# Shaping an antibody Fv against a bacterial DUF2283 protein

The binder covers a surface of β-strands and adjoining loops on a bacterial DUF2283 domain-containing protein. Much of this surface is acidic, with small hydrophobic patches between the carboxylates and some basic residues to one side. All structures and binding effects here are computational predictions, not measurements.

Target sequence: MQITYDREVDALYIRFLKATVTTREVAEGIAVDYAADGRVAGIEILDANKRLKDLEVLRHVVFEETGPDTSTPT

Starting Fv: VH: EVQLVESGGGVVQPGGSLRLSCVASGFYFKYHGMNWVRQAPGKGLEWVAFVSLKGVKKYYAESVRGRFTISRDDSKNTVFLQMDSLRPEDTAIYYCAKNQAGAAVRRRGFQLDHWGQGTLVTVSS VL: QSALTQPASVSGSPGQSITISCTGTSSDVGNLDYVSWYRQHPGEAPKAIIFDASVRLSGISNRFSGSKFGNTASLTISGLQAEDEADYYCAAATSSNQLLFGGGTKVTVL

Predicted starting complex, target first:
């Protein structure tokens, strides 16, 4: 997963996979990039400073319960 | 369907000016960087200019820096190329090309997934 | 001098495989992870075929494949057909936000 912020454009991009994509706006200034098979390849947020109110949240990324849930008996 | 339609080409004398337009449809224009790429008769492809989302970042080939200006109007789904101080070596077909969306915010993501059919610019006396 | 170098021409017979190389340096075009390939038939606009060195665009035949090794990217066309006769360009961005195209390769089907 790659997180990119362009300070001059004020655009945030989260890339989940390497694929060619089709972009669909899901709300004003928020879009999802879909791979050909329908998987989510990325998320784009325009005017990120305004929409996230404070980009300071990007300085502290916490990953909890990451990956497949190996705690569930099956 | 993604469509890019260039216009504004023509014949102009050296030192003259032209303004190219590219009208886009079939995609969410404001999420994509846009480019101009040219091809002189019998020659290869040469990238000319790029404009980012919101029109804030603009990059130019050295051969056109100071003479050409790229801009965009997101309300009209249109990208422009203002060409001033034209020279005979600017003679080419000018293509409008769309960046893939994920590439629009990456500095190295010049991935031109759709191209227009081009507009011919001829600079001769 | 940091051009992307392609052979001027490549030829093959129908059904054969051909490979087009695209060579640069890592100092000016990065590691070619983002190299793209474009095909141009005579009199037509270019069409993207491969992004990210190896990812085919939707609608592009699986006869086209891309790879990279070191500072060289390659486009391979297997099962060569008459419609593959075209000019092929690689492209990569520089560290100074310039897009560079290779000089192009004319593919001839014999």
């Amino acid at each position: 997963m790659q997180i990119t912020y362009d300070r001059e454009v004020d655009a945030l991009y989260i890339r989940f996979l390497k694929a060619t994509v089709t972009t669909r706006e899901v709300a004003e200034g928020i879009a999802v990039d879909y791979a050909a098979d329908g998987r989510v390849a990325g998320i784009e947020i325009l005017d990120a400073n305004k929409r996230l109110k404070d980009l300071e949240v990007l300085r502290h990324v916490v990953f909890e319960e990451t990956g497949p849930d190996t705690s569930t008996p099956t | 369907e993604v469509q890019l339609v260039e216009s504004g080409g023509g014949v102009v004398q050296p030192g003259g000016s032209l303004r190219l337009s590219c009208v886009a449809s079939g995609f969410y224009f404001k999420y994509h960087g846009m480019n101009w790429v040219r091809q002189a008769p019998g020659k290869g492809l040469e990238w000319v200019a790029f404009v980012s989302l919101k029109g804030v970042k603009k990059y130019y080939a050295e051969s056109v820096r100071g003479r050409f200006t790229i801009s965009r109007d997101d309300s009209k789904n249109t990208v422009f190329l203002q060409m001033d101080s034209l020279r005979p070596e600017d003679t080419a077909i000018y293509y409008c090309a769309k960046n893939q969306a994920g590439a629009a915010v990456r500095r190295r993501g010049f991935q031109l997934d759709h191209w227009g059919q081009g507009t011919l610019v001829t600079v001769s006396s | 001098q940091s051009a992307l170098t392609q052979p001027a021409s490549v030829s093959g017979s129908p059904g054969q495989s051909i490979t087009i190389s695209c060579t640069g340096t890592s100092s000016d075009v990065g590691n070619l992870d983002y190299v793209s390939w474009y095909r141009q038939h005579p009199g037509e606009a270019p069409k993207a075929i491969i992004f990210d060195a190896s990812v085919r665009l939707s609608g592009i035949s699986n006869r086209f494949s891309g790879s990279k090794f070191g500072n060289t990217a390659s486009l391979t066309i297997s099962g060569l057909q008459a419609e593959d006769e075209a000019d092929y360009y690689c492209a990569a961005a520089t560290s100074s936000n310039q897009l560079l195209f290779g000089g192009g390769t004319k593919v001839t089907v014999l």

H: and L: mark the binder's heavy and light chains, and target residues have no prefix. Numbering is sequential along each chain. Each mutant is built on the running best, initially the starting Fv.

## CDR-H3 and the Thr20 loop

Relative to the running best, H:V105A with L:R56Q and L:L57F is predicted to disfavor complex formation. H:Val105 rests against Tyr13, whereas the shorter alanine only grazes Thr4 and Asp6. L:Phe57 loosens the leucine's contact with Thr20, and L:Gln56 stays as peripheral as the arginine. Lost packing may explain the decline.

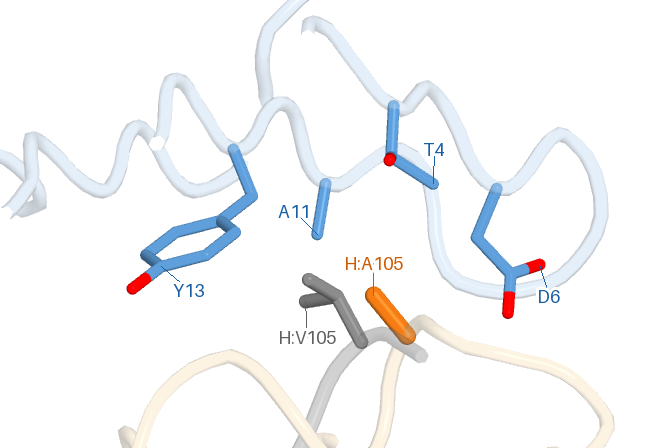
H:V105A beside Thr4, Asp6 and Tyr13, with the old side chain gray, the new one orange and target residues blue. Dashes in these pictures mark polar contacts in a single prediction; the text goes by what most predictions agree on, which may be fewer bonds.

Next come H:L53I, H:A101P and L:L57Y. This mutant is predicted to bind more weakly than the running best. H:Ile53 and L:Tyr57 keep the contacts with Val9 and Thr20, while the proline trades Thr23 for Val21 and Asp33. Neighboring H:Gln100 loses its packing and its hydrogen bond to the Val21 backbone, which may be the cost.

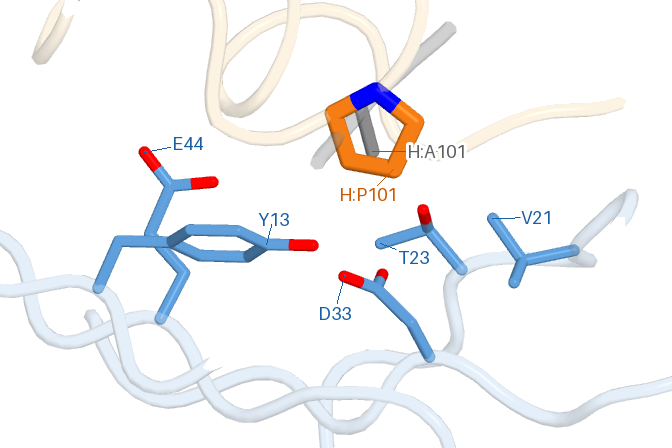
H:A101P near Val21, Thr23 and Asp33.

## CDR-H1 and the strands around Glu25

Computed binding by the H:Y31V, H:R106E mutant trails that of the running best. H:Tyr31 lies across Thr23, Ala31, Glu44 and Leu46, and hydrogen-bonds to Glu25 and the backbone of Gly29 and Ile30. Valine keeps some packing but none of these bonds, and H:Lys30 loses its salt bridge to Glu25. Removing the positive charge of H:Arg106 near Arg15 apparently cannot compensate.

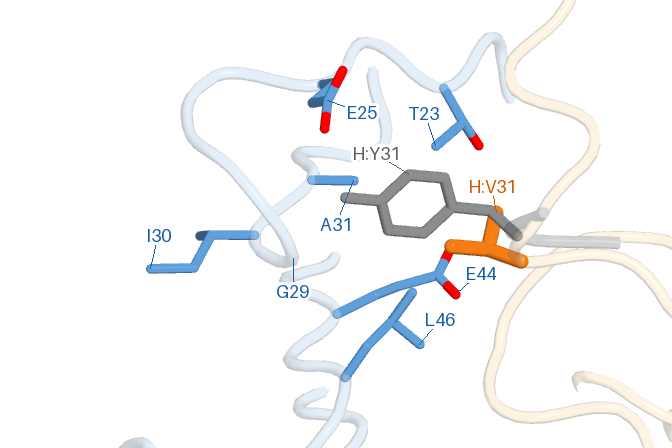
H:Y31V among Thr23, Glu25, Glu44 and Leu46.

Combining H:Y31K, H:L53V and H:V56Y is expected to strongly disfavor complex formation relative to the running best. No reliable complex emerges, so the new contacts are unknown. Lysine complements the local charge but probably cannot replace a flat ring and its hydroxyl. The other mutations alter residues that touch Val9 and Glu8, and may contribute.

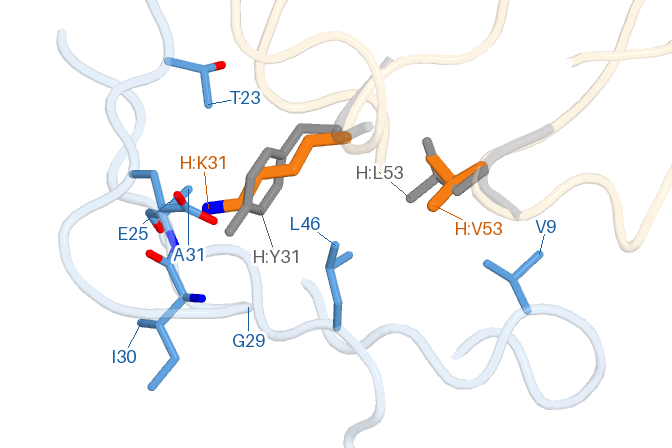
H:Y31K and H:L53V laid onto the earlier design's pose, near Val9, Glu25 and Leu46.

Now take H:Y28E, H:Y31S and H:G102N. This mutant is modelled to bind far more weakly than the running best, and its placement is uncertain. H:Tyr28 normally leans on Arg24 and Glu25, so glutamate would bring like charges together. Serine removes another aromatic ring, and asparagine adds bulk near Tyr13, Asp33 and Glu44.

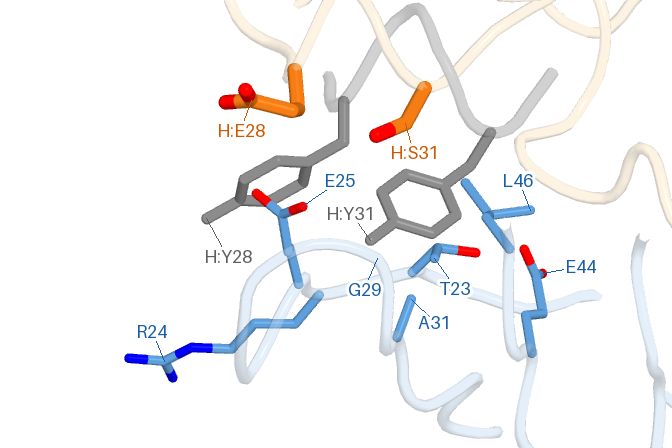
H:Y31S and H:Y28E near Thr23, Arg24 and Glu25.

With H:Y31A and L:F51R, predicted binding falls far below that of the running best. The geometry is unresolved, but alanine cannot supply the tyrosine's side-chain hydrogen bonds, and arginine puts a charge where the framework residue L:Phe51 meets Thr20.

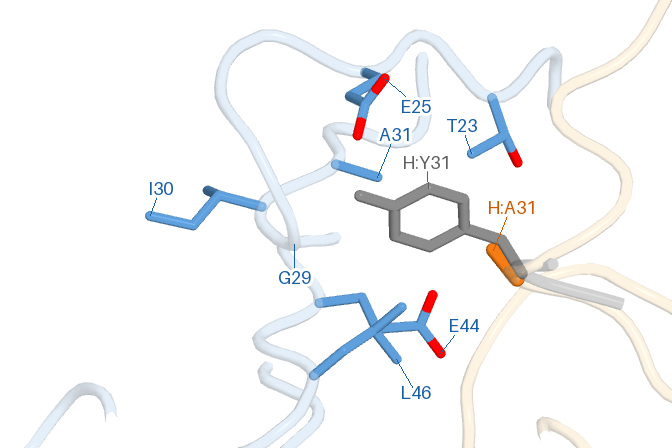
H:Y31A beside Glu25, Gly29 and Ile30.

Relative to the running best, H:Y31G with H:R107N is computed to heavily disfavor complex formation. Again, no dependable arrangement appears. Since H:Arg107 has no lasting target contact, losing the tyrosine side chain is the likelier cause.

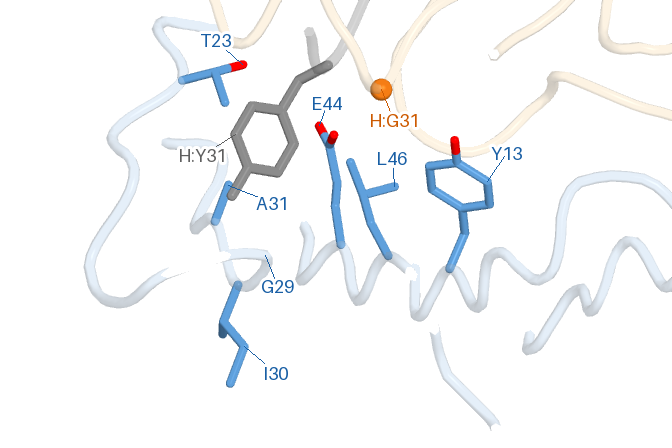
H:Y31G near Thr23, Ala31 and Leu46.

## CDR-L2 beside Lys18 and Ala19

Consider H:R107D with L:V55L. This mutant is predicted to bind more strongly than the running best, and both mutations are carried forward. The longer leucine reaches Lys18 as well as Ala19. H:Asp107 brushes Thr4, and the H:Gly102 backbone gains a hydrogen bond to Glu44. Either mutation could be responsible.

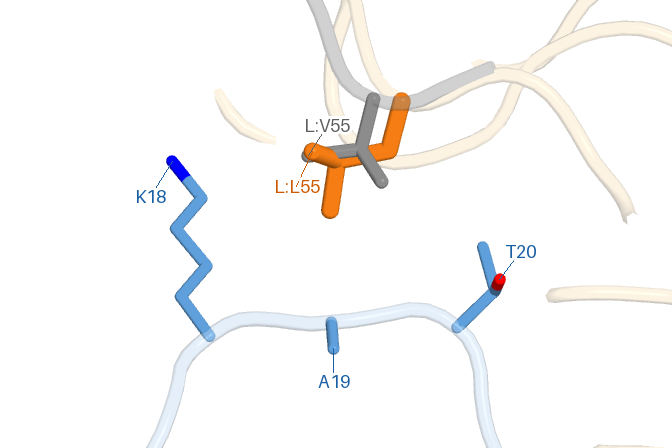
L:V55L beside Lys18, Ala19 and Thr20.

Modelled binding by the H:D107R, L:L55V, L:L57P mutant trails that of the running best. It reverses both recent mutations and adds a proline, which may constrain CDR-L2. Yet packing against Lys18, Ala19 and Thr20 persists, and L:Asp52 gains a salt bridge to Arg15, so the contacts do not explain the decline.

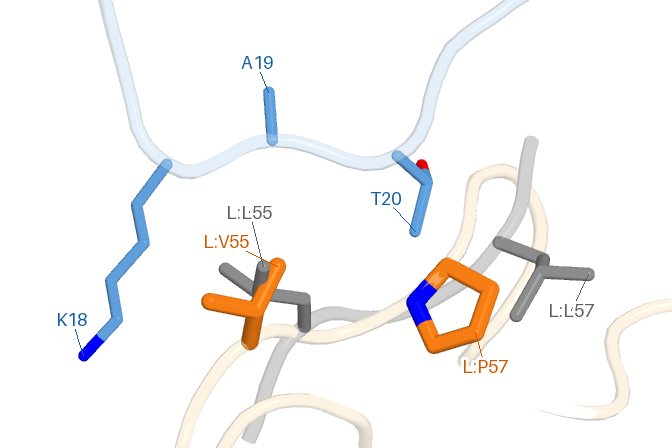
L:L55V and L:L57P along Lys18, Ala19 and Thr20.

## The heavy-chain loops from Glu8 to Glu25

Relative to the running best, H:V56N with H:A101P is predicted to disfavor complex formation. Asparagine exchanges packing against Glu8 for a hydrogen bond to its backbone. Proline presses on Val21 where alanine only skims it, but H:Gln100 again loses its bond there, and L:Phe51 leaves Thr20. These losses may outweigh the gains.

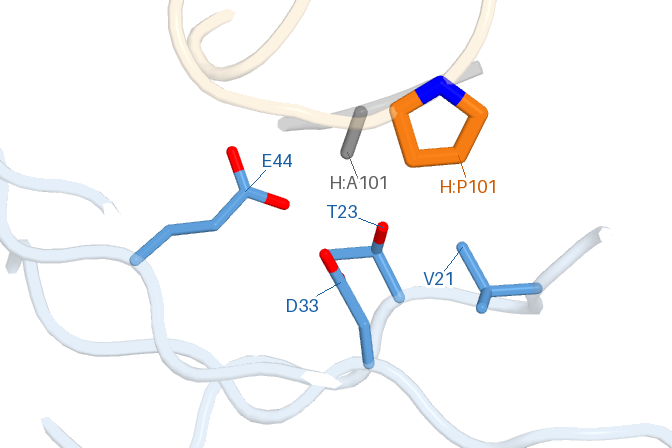
H:A101P among Val21, Thr23, Asp33 and Glu44.

Pair H:V56N with H:A104F instead. This mutant is expected to bind more weakly than the running best. Asparagine makes the same exchange, and phenylalanine turns faint contacts into packing against Asp6, Ala11 and Tyr13. However, H:Leu53 shifts from Val9 to Leu46, and H:Lys54 loses its bond to the Val9 backbone, suggesting that CDR-H2 is displaced.

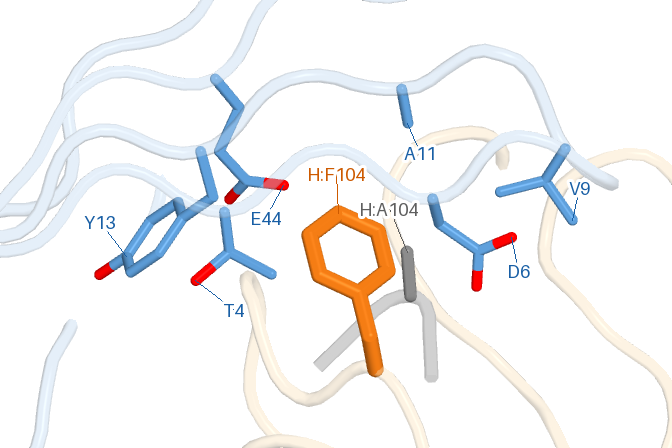
H:A104F near Asp6, Ala11 and Tyr13.

Computed binding by the H:Y28R, H:Q100L mutant lags far behind that of the running best. There is no trustworthy structure to inspect. Leucine lacks the amide that bonds to the Val21 backbone, while arginine would face positive Arg24 as well as negative Glu25.

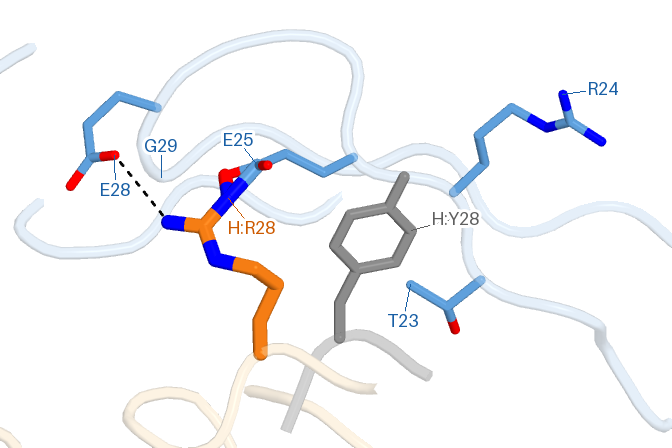
H:Y28R beside Arg24, Glu25 and Glu28.

Together, H:Y28F, H:K57R and H:A101G are predicted to favor complex formation relative to the running best, and all three are kept. Phenylalanine still covers Arg24 and Glu25, suggesting that the hydroxyl is dispensable. Arginine preserves the salt bridges to Asp6 and Glu8 without the lysine's packing, while H:Lys54 and H:Val56 settle against Val9. Glycine, like alanine, makes only light contact. No single mutation can be credited.

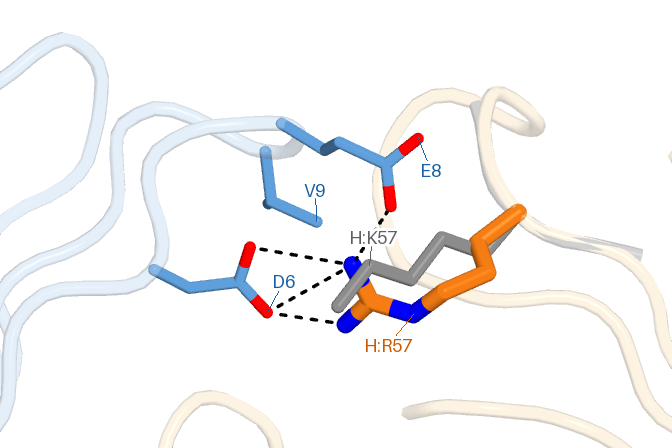
H:K57R near Asp6, Glu8 and Val9.

## CDR-H2 around Val9 and Asp47

Now consider H:L53Y, H:V105A and H:D107R. This mutant is modelled to bind far more weakly than the running best, with no well-defined complex. Tyrosine may crowd Val9, and alanine probably gives up the contact with Tyr13. H:Asp107 has no stable partner here, so the role of its reversal is unclear.

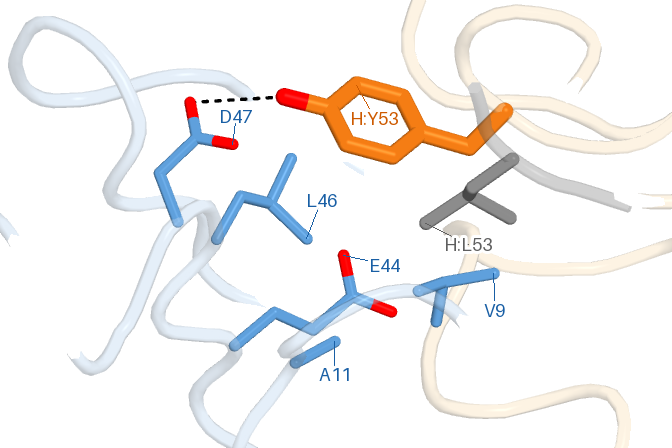
H:L53Y near Val9, Ala11 and Leu46.

Predicted binding by the H:K54D, L:Y34L mutant falls far short of the running best. Aspartate still touches Val9 but loses the hydrogen bond to its backbone and the salt bridge to Asp47. H:Ile and H:Val side chains cannot supply such a bridge, and the neighboring H:Leu53 and H:Val56 also lose Val9. Neither L:Tyr34 nor L:Leu34 steadily engages the target, making charge reversal the likelier cause.

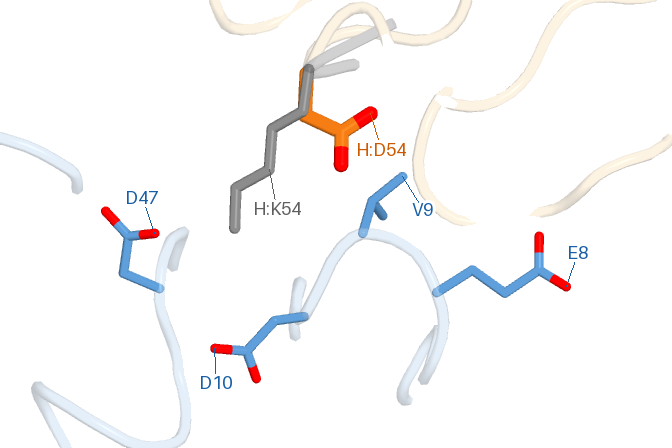
H:K54D beside Val9, Asp10 and Asp47.

Relative to the running best, H:K54R with L:D52H and L:L57Y is computed to sharply disfavor complex formation, and the new contacts cannot be assigned. Arginine keeps the charge but may fit poorly near Asp47. Equally, histidine removes a negative charge beside Lys18, and tyrosine adds bulk at Thr20.

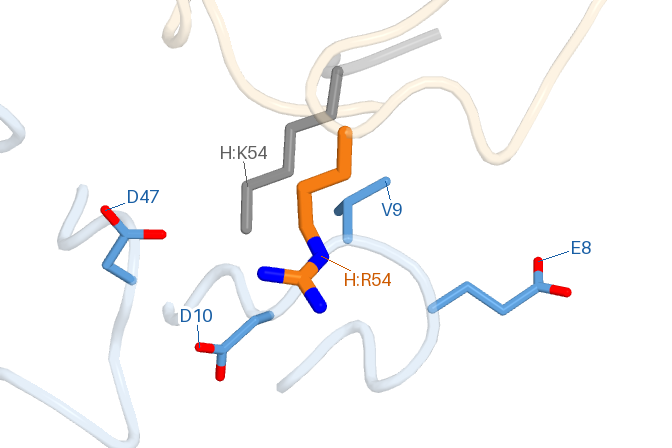
H:K54R near Glu8, Val9 and Asp47.

Take H:S52D, H:L53I and H:G101P. This mutant is predicted to bind more strongly than the running best and replaces it. Aspartate grazes Val9 as serine does, and isoleucine maintains the packing there. Proline fits against Val21 and Glu44, and the H:Ala103 backbone gains a bond to Glu44, although H:Lys54 loses its bond to Val9. Unlike in the earlier H:Pro101 mutants, H:Gln100 keeps its hydrogen bond, so the value of proline seems to depend on its surroundings.

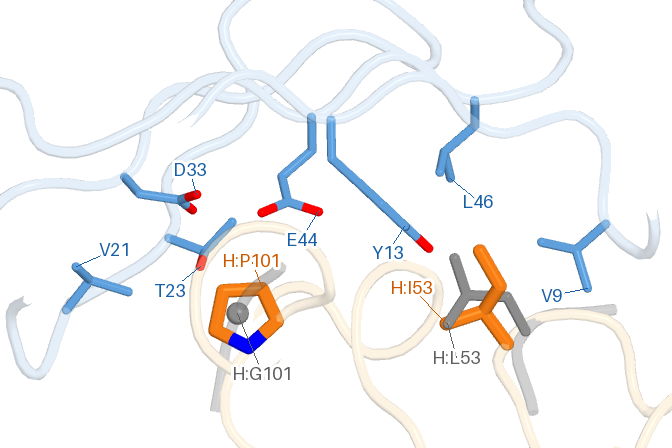
H:G101P and H:L53I with Val9, Val21 and Glu44.

## The whole interface

The overall best carries H:Y28F, H:S52D, H:L53I, H:K57R, H:A101P, H:R107D and L:V55L, and its predicted binding far surpasses that of the starting Fv.

Final Fv: VH: EVQLVESGGGVVQPGGSLRLSCVASGFFFKYHGMNWVRQAPGKGLEWVAFVDIKGVRKYYAESVRGRFTISRDDSKNTVFLQMDSLRPEDTAIYYCAKNQPGAAVRDRGFQLDHWGQGTLVTVSS VL: QSALTQPASVSGSPGQSITISCTGTSSDVGNLDYVSWYRQHPGEAPKAIIFDASLRLSGISNRFSGSKFGNTASLTISGLQAEDEADYYCAAATSSNQLLFGGGTKVTVL

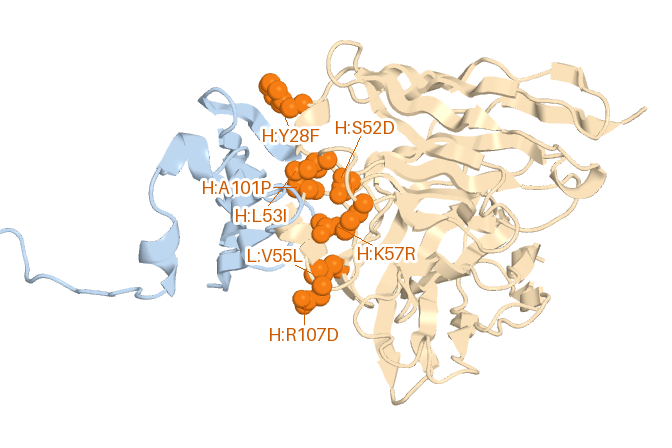
The final complex, with the target pale blue, the binder pale orange and side chains that differ from the start as orange spheres.

Because mutations come in groups, preferences at single positions remain inferences. The predictions favor H:Tyr31 as an anchor that combines broad packing with hydrogen bonds, supported by an aromatic ring at H:28. They favor positive side chains facing the target's acids: H:Lys30 at Glu25, H:Lys54 at Asp47 and H:Arg57 at Asp6.

Aliphatic residues at H:53 and H:56 suit Val9, while hydrophobic L:Phe51, L:Leu55 and L:Leu57 cover Ala19 and Thr20. The favored CDR-H3 keeps H:Gln100 bonded to Val21 and presents the backbone of H:Gly102 and H:Ala103 to Glu44. The predictions argue against replacing H:Tyr31, reversing the charge at H:54, trimming H:Val105, or adding packing at the expense of neighboring hydrogen bonds.